The target was the transcriptional regulator MraZ from Calditrichota bacterium.

Target sequence: MARYNFTGEYSCTLDSKRRFNLPSAIRKLIGPEAESTLVFAPGIEENNIYVYPLDEWNKLVARLSKVPMNNHRAQRFIRRFVGGAYQVAIDSQGRLMPPKNLYDKMGIKNEMIILGTINKLEVWDPRTYQAYLDEDKLSLAELVEEINFTDQNHDAAG

Starting minibinder: SPEEALEEIRAFLEAMLEEIKDDPEDPGDRLMKLFMKLLIDPDFVDEVFPGGEDDPEEKFDIIIEAFLEELEKYS

In silico complex, binder last:
Amino acid sequence: MARYNFTGEYSCTLDSKRRFNLPSAIRKLIGPEAESTLVFAPGIEENNIYVYPLDEWNKLVARLSKVPMNNHRAQRFIRRFVGGAYQVAIDSQGRLMPPKNLYDKMGIKNEMIILGTINKLEVWDPRTYQAYLDEDKLSLAELVEEINFTDQNHDAAG
Amino acid sequence: SPEEALEEIRAFLEAMLEEIKDDPEDPGDRLMKLFMKLLIDPDFVDEVFPGGEDDPEEKFDIIIEAFLEELEKYS
Repeated sequence: MARYNFTGEYSCTLDSKRRFNLPSAIRKLIGPEAESTLVFAPGIEENNIYVYPLDEWNKLVARLSKVPMNNHRAQRFIRRFVGGAYQVAIDSQGRLMPPKNLYDKMGIKNEMIILGTINKLEVWDPRTYQAYLDEDKLSLAELVEEINFTDQNHDAAG
Repeated sequence: SPEEALEEIRAFLEAMLEEIKDDPEDPGDRLMKLFMKLLIDPDFVDEVFPGGEDDPEEKFDIIIEAFLEELEKYS
């Protein structure tokens, strides 16, 4: 089901003109169907940015269009998500000028972490990302404590 | 099969609604966030509903149908 295969964690920094270099490993995976365009949109928890090649973005918008206009809860989300999205061209040198308004909303200054999550990219402020990882580590420890019945004490004879 | 996928999604929804029925948070809001995440995050939909030798767009249509059916109870 994956249409892209973005992987890896990359640290990037904006230059004085507010551009950054897209990591070459990511750029090489973006085919002509994306028309050299990435779409930056607010992540579902509004603590990061989801980034889609334009071809994947168009499929996503088509799915959202199937939600009835009279579903007020869904339409409120769709309005914020699509209305907060920005299409950004990748220039001939592989650079992007990301949306300042969206970066400001997510607390991203000059430094960012870019994650490949298979079918999309995520952009994070480095401090926000570290805080997220620290919560996952604590949650994982709690989960292992709660679920300790399934792996080592359960049936390893399988 | 589309019928098996629909039953799987409906069973998931029933189990989740039962799990959250005593929570103070509005179940309509929780269902809406889950629904939207499934539509906008292609990595997440594969995690929640694995399998999918079926047409990917048919799977999304089934998800949309099942979730909208439940969400209308909270509109």

All structures and outcomes here reflect a computed view of the interface, not laboratory measurements.

## Mutant 1

Binder replacements D41->N, P42->L and I64->L were computed against the starting design, with a strongly negative outcome for binding. No reliable pose emerged. Originally, loop residue D41 formed a salt bridge with target K120, while P42 and I64 rested against target N119 and K66. Neutralizing D41 may have contributed, and the starting design was kept.

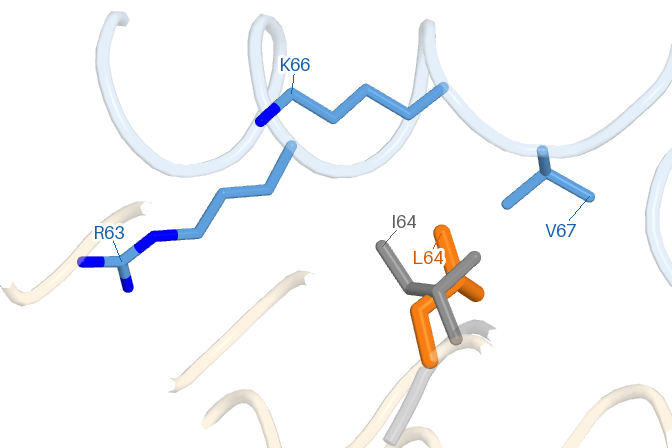
Binder I64->L beside target R63, K66 and V67, with the old side chain gray, the new one orange and target residues blue. These views use one predicted model apiece and draw its polar contacts as dashes; the discussion ignores those that don't recur across predictions.

## Mutant 2

With D46->E, D61->N and L68->Y on the binder, predicted affinity fell sharply relative to the starting design, which was retained. In helix 4, Y68 extended the leucine's contact with target P68 to V67 and N71, but neutral N61 lost the salt bridge to target K66. E46 made no stable contact. The pose shifted and the D41 bridge broke, suggesting that the tyrosine's local gains did not offset losses elsewhere.

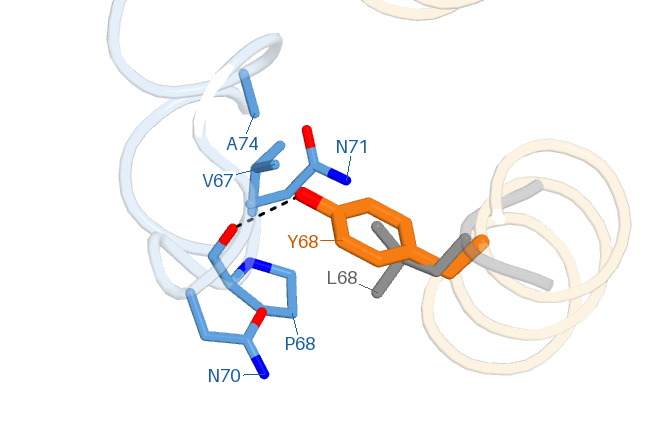
L68->Y near target V67, P68, N71 and A74, with the old binder overlaid on the new pose.

## Mutant 3

For L39->V, I64->P and Y74->H, predicted binding was greatly weakened, and the starting design again stood. V39 in helix 2 touched target R63 and V67 as well as L64, but P64 and H74 lost their contacts with target K66 and R73. Proline lacks a backbone NH and may have distorted helix 4.

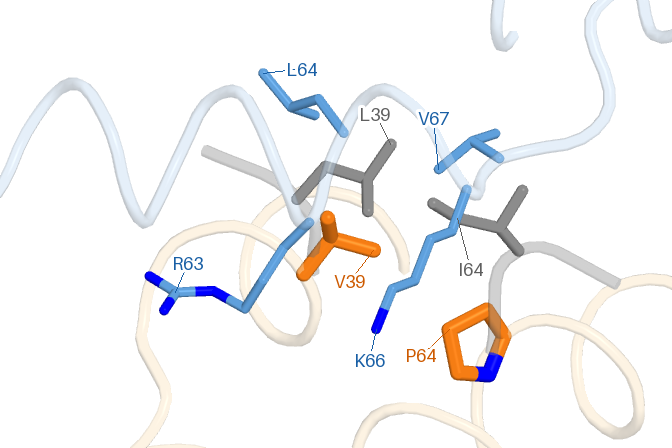
L39->V and I64->P beside target R63, L64, K66 and V67.

## Mutant 4

The mutant I40->T, E47->R and L68->M was predicted to be affinity-enhancing, and it became the best design so far. In helix 2, the smaller T40 gave up target I44 and Y50 but kept L60, F81 and the backbone hydrogen bond to Y52. Reversing the charge at binder position 47 created a salt bridge with target E145. Flexible, nonpolar M68 spread beyond target P68 to V67, N71 and A74. Either new interaction could have helped, but no replacement was tested alone.

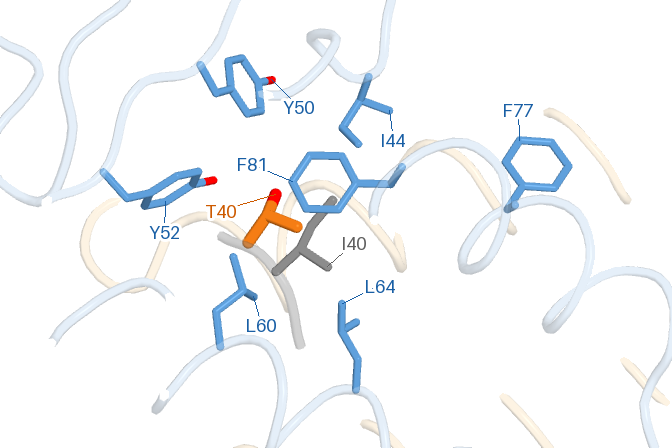
I40->T among target I44, Y50, Y52, L60 and F81.

## Mutant 5

Computed against mutant 4, K37->R, F60->Y and M68->Q were negative for binding and were dropped. R37 only grazed target I44, where the lysine had packed, while Y60 preserved the contact with target R63. Q68 retained only target P68, suggesting that a polar amide suited this patch less well than methionine.

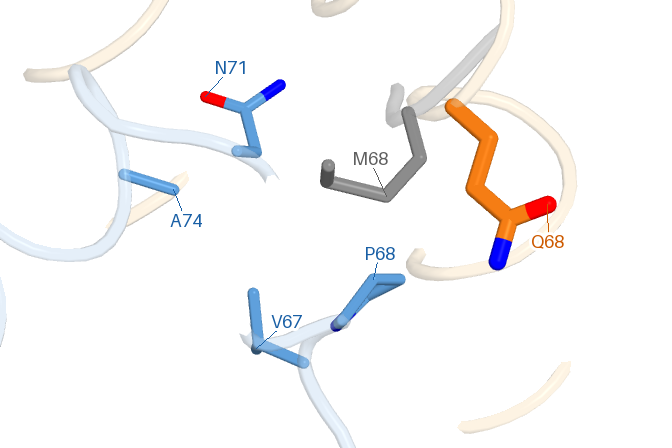
M68->Q beside target V67, P68, N71 and A74.

## Mutant 6

With L34->M, P42->Q and F60->E, predicted affinity dropped steeply relative to mutant 4, which was kept. M34 lost the leucine's contacts with target L140 and V144. Q42 added target I118 to N119, and E60 formed salt bridges with target R63 and K66. Those additions may not have compensated for removing an aromatic ring and a rigid proline at the start of helix 3.

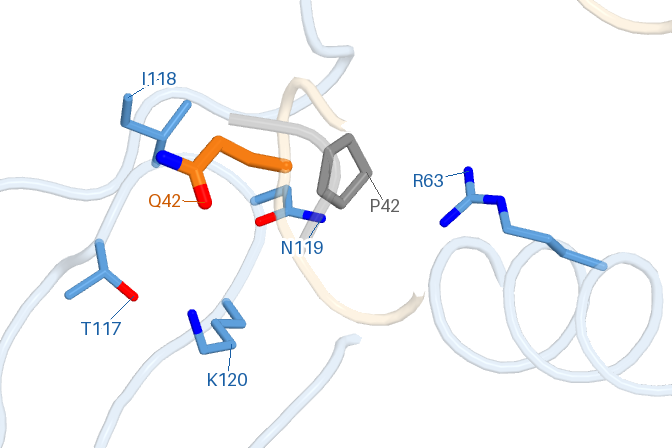
P42->Q near target T117, I118, N119 and K120.

## Mutant 7

For M36->W, F44->M and F60->Y, predicted binding was much weaker than for mutant 4, and none was adopted. W36 met the same hydrophobic target residues as the methionine: I44, L64, F77, I78 and F81. M44 added target V144 to A141, and Y60 stayed on target R63. These contacts did not explain the decline, although the bulky indole may have crowded its neighbors, since binder L39 lost target L64.

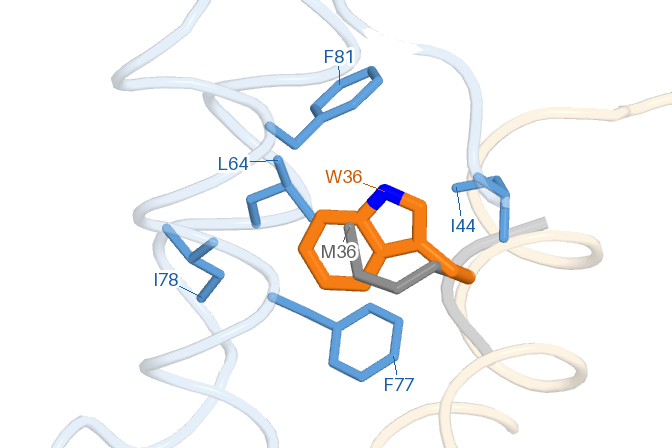
M36->W against target I44, L64, F77, I78 and F81.

## Mutant 8

The mutant L34->M, D43->A and K59->M was classed as affinity-enhancing in the prediction and replaced mutant 4 as the best design so far. M34 again lost target L140 and V144, and position 59 had no stable contact before or after. In helix 3, A43 lay against target I118, as the aspartate had. No new contact explained the gain, though removing a charge beside this nonpolar residue may have lowered the cost of burial.

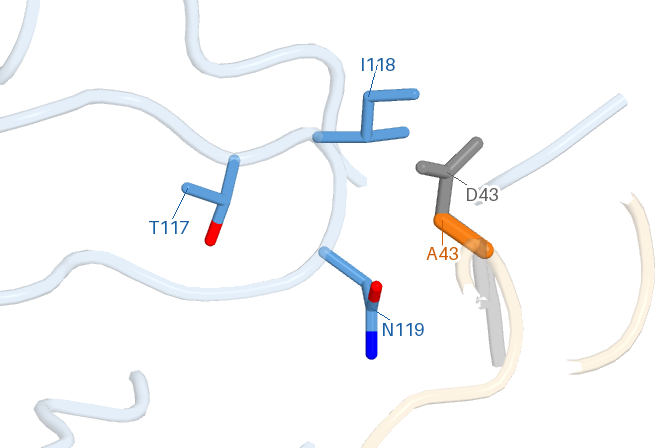
D43->A beside target T117, I118 and N119.

## Mutant 9

Against mutant 8, the computed outcome of D26->S, D41->T and I64->E was strongly negative for binding, and they were discarded. The complex could not be placed with confidence. Loop residues D26 and D41 had paired with target R73 and K120, which neutral hydroxyl groups could not do as salt bridges. I64 had been only a marginal contact.

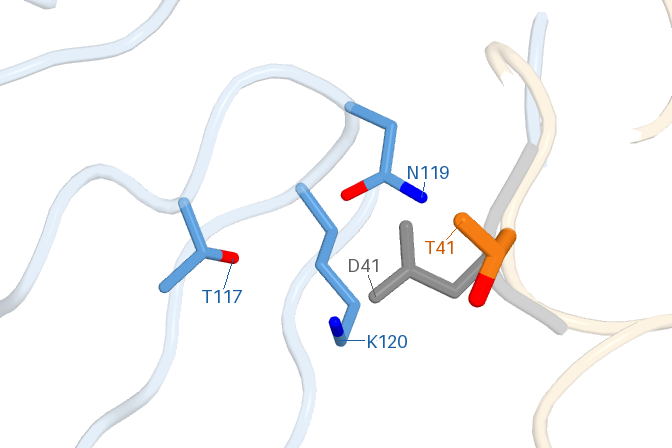
D41->T near target T117, N119 and K120.

## Mutant 10

With L39->F, A43->D and F49->A, predicted affinity decreased greatly, leaving mutant 8 in place. F39 kept target R63 but lost L64, and D43 moved from target I118 to A2. Position 49 had no stable target contact either way. The pose shifted and the D41 bridge was lost, possibly because the larger ring or the restored charge fitted poorly.

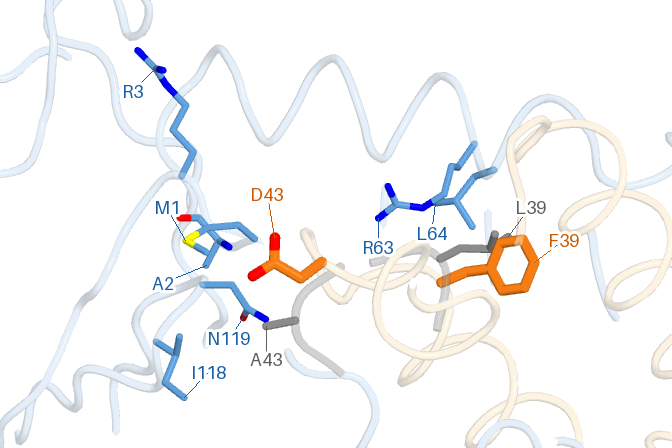
L39->F and A43->D with target A2, R63, L64 and I118.

## Mutant 11

For E8->S, K37->I and T40->A, predicted binding weakened markedly relative to mutant 8, which was retained. I37 still met target I44 but could not bridge to E45. A40 kept the backbone bond to target Y52 and touched Y50, yet lost L60 and F81, suggesting that alanine was too small. S8 in helix 1 only brushed the target's C-terminal region.

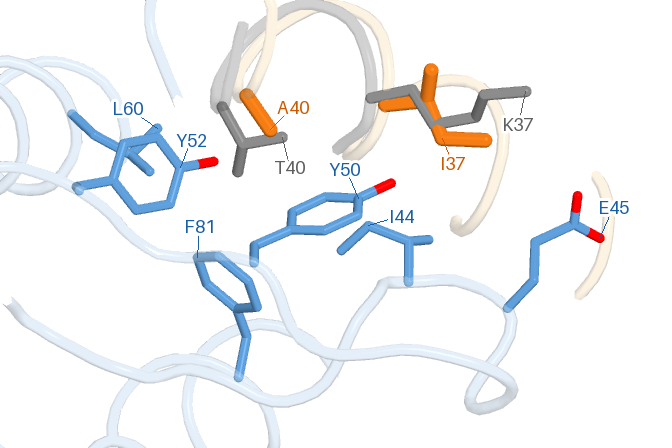
T40->A and K37->I among target I44, E45, Y50, Y52, L60 and F81.

## Mutant 12

The mutant M36->L, D41->N and F60->Q was predicted to be strongly affinity-reducing and was not carried forward. The shorter, branched L36 kept target I44 and F77 but no longer reached L64, I78 or F81. N41 lost the salt bridge to target K120, while Q60 remained on target R63. Both the thinner hydrophobic packing and the missing charge were plausible causes.

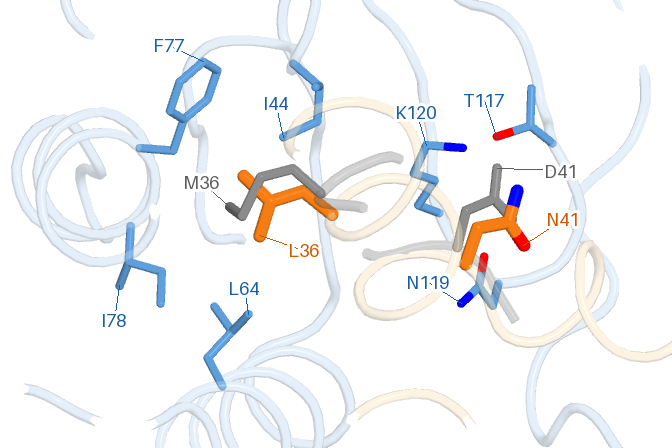
M36->L and D41->N near target I44, L64, F77, I78 and K120.

## Mutant 13

E19->R, D29->H and A43->R were computed to be strongly negative for binding, so mutant 8 remained the best design so far. No dependable pose was found. R19 could in principle have relieved repulsion with target E146. However, H29 removed the acid that paired with target R73 and R76, and R43 put a large cation where alanine had met target I118.

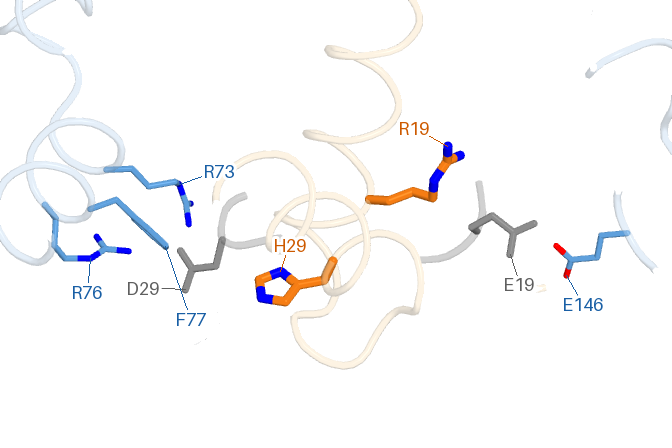
D29->H and E19->R near target R73, R76, F77 and E146, with the mutant overlaid on the earlier pose.

## Mutant 14

With E57->Q, M68->N and S75->D, predicted affinity fell far below that of mutant 8, which was kept. The binder's placement was uncertain. Q57 removed a charge that had paired with target K66, and short, polar N68 probably could not cover target P68, N71 and A74. Terminal S75 had bonded to target R73 through its backbone.

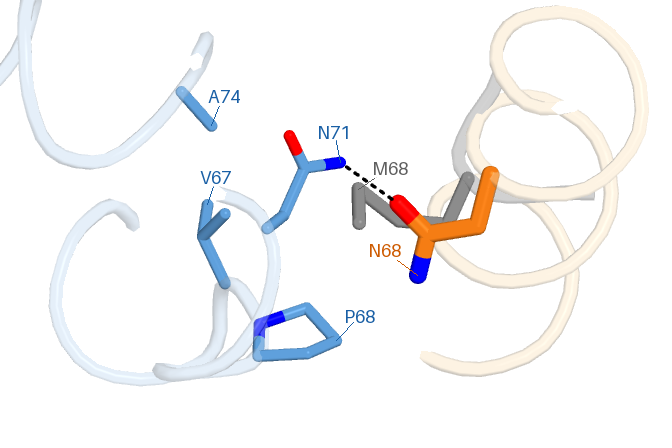
M68->N beside target V67, P68, N71 and A74.

## Mutant 15

For D26->E, D29->W and D61->V, predicted binding was severely weakened relative to mutant 8, and the set was rejected. No credible pose resulted. E26 preserved the charge that had faced target R73, but W29 and V61 removed acidic partners of target R73, R76 and K66. Nonpolar side chains probably suited these basic residues poorly.

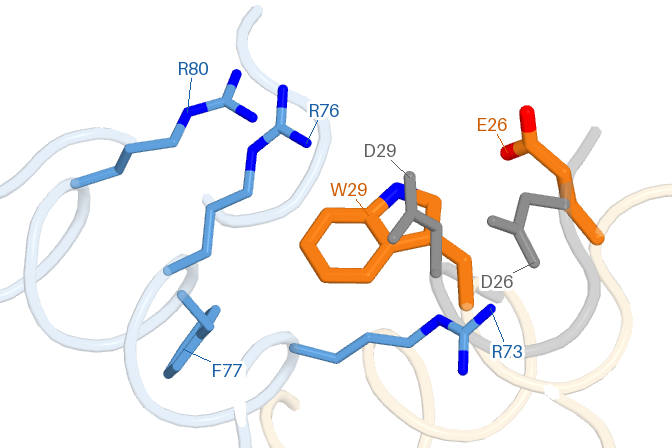
D29->W and D26->E near target R73, R76, F77 and R80.

## Mutant 16

The mutant E19->I, P42->Y and L71->Y was strongly affinity-reducing in the prediction, and mutant 8 stood. I19 removed the like charge near target E146, and Y71 turned a marginal contact into a hydrogen bond with target R73. Y42, however, left target N119 for M1 and A2. The pose shifted and binder D29 lost target R73 and F77, suggesting that the new contacts came at the expense of established ones.

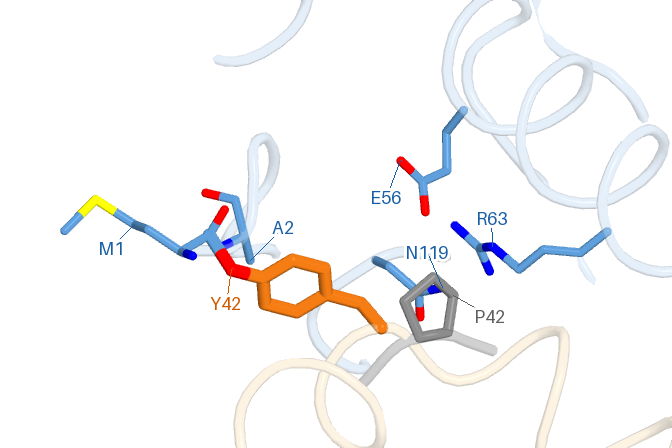
P42->Y with target M1, A2 and N119.

## Mutant 17

Computed against mutant 8, T40->L, P42->T and M68->I were strongly negative for binding and were not kept. L40 added contacts with target I44, L64 and N119, and T42 stayed on target N119. Branched I68 kept only target P68, and binder E57 lost its bridge to target K66. Additional packing at position 40 apparently did not outweigh the other changes.

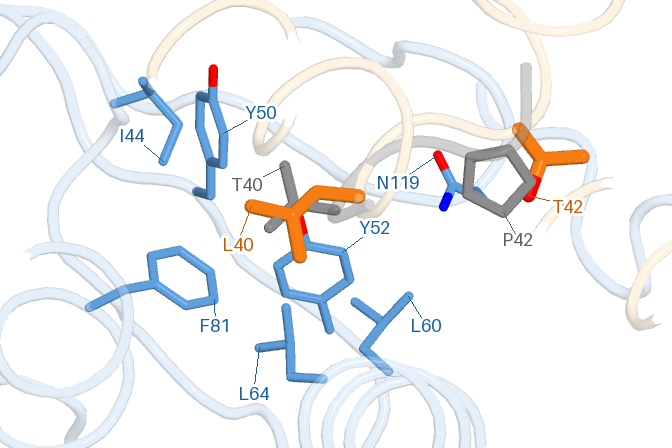
T40->L and P42->T among target I44, Y52, L60, L64, F81 and N119.

## Final design and target preferences

Mutant 8 was the best overall, with a confidently modelled interface and far better predicted binding than the start. It carried L34->M, I40->T, D43->A, E47->R, K59->M and L68->M.

Final sequence: SPEEALEEIRAFLEAMLEEIKDDPEDPGDRLMKMFMKLLTDPAFVDRVFPGGEDDPEEMFDIIIEAFMEELEKYS

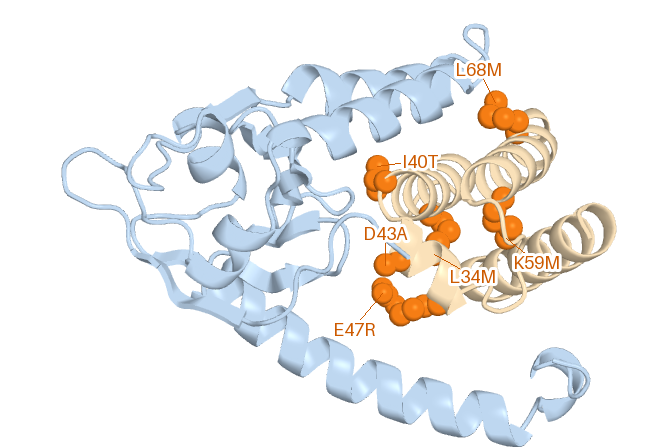
The final complex, with the target pale blue, the binder pale orange and changed side chains as orange spheres.

Because replacements were made in groups, individual preferences remained inferences. The predictions favored a largely nonpolar face on binder helix 2: M32 and F35 alongside flexible M36 on target I44, L64, F77, I78 and F81, L39 on target L64, and compact T40 on target L60 and F81. They also favored P42 by target N119, small, uncharged A43 by target I118, F60 on target R63, and long, nonpolar M68 on target P68, N71 and A74.

Around this core, the predictions favored complementary charges: binder D26 and D29 at target R73 and R76, D41 at target K120, E57 and D61 at target K66, and K33 and K37 at target E45. They disfavored sets that neutralized these acids, put large rings at binder positions 36, 39 or 42, introduced proline into helix 4, or placed polar or branched residues at position 68. Extra local contacts did not by themselves signal better predicted binding.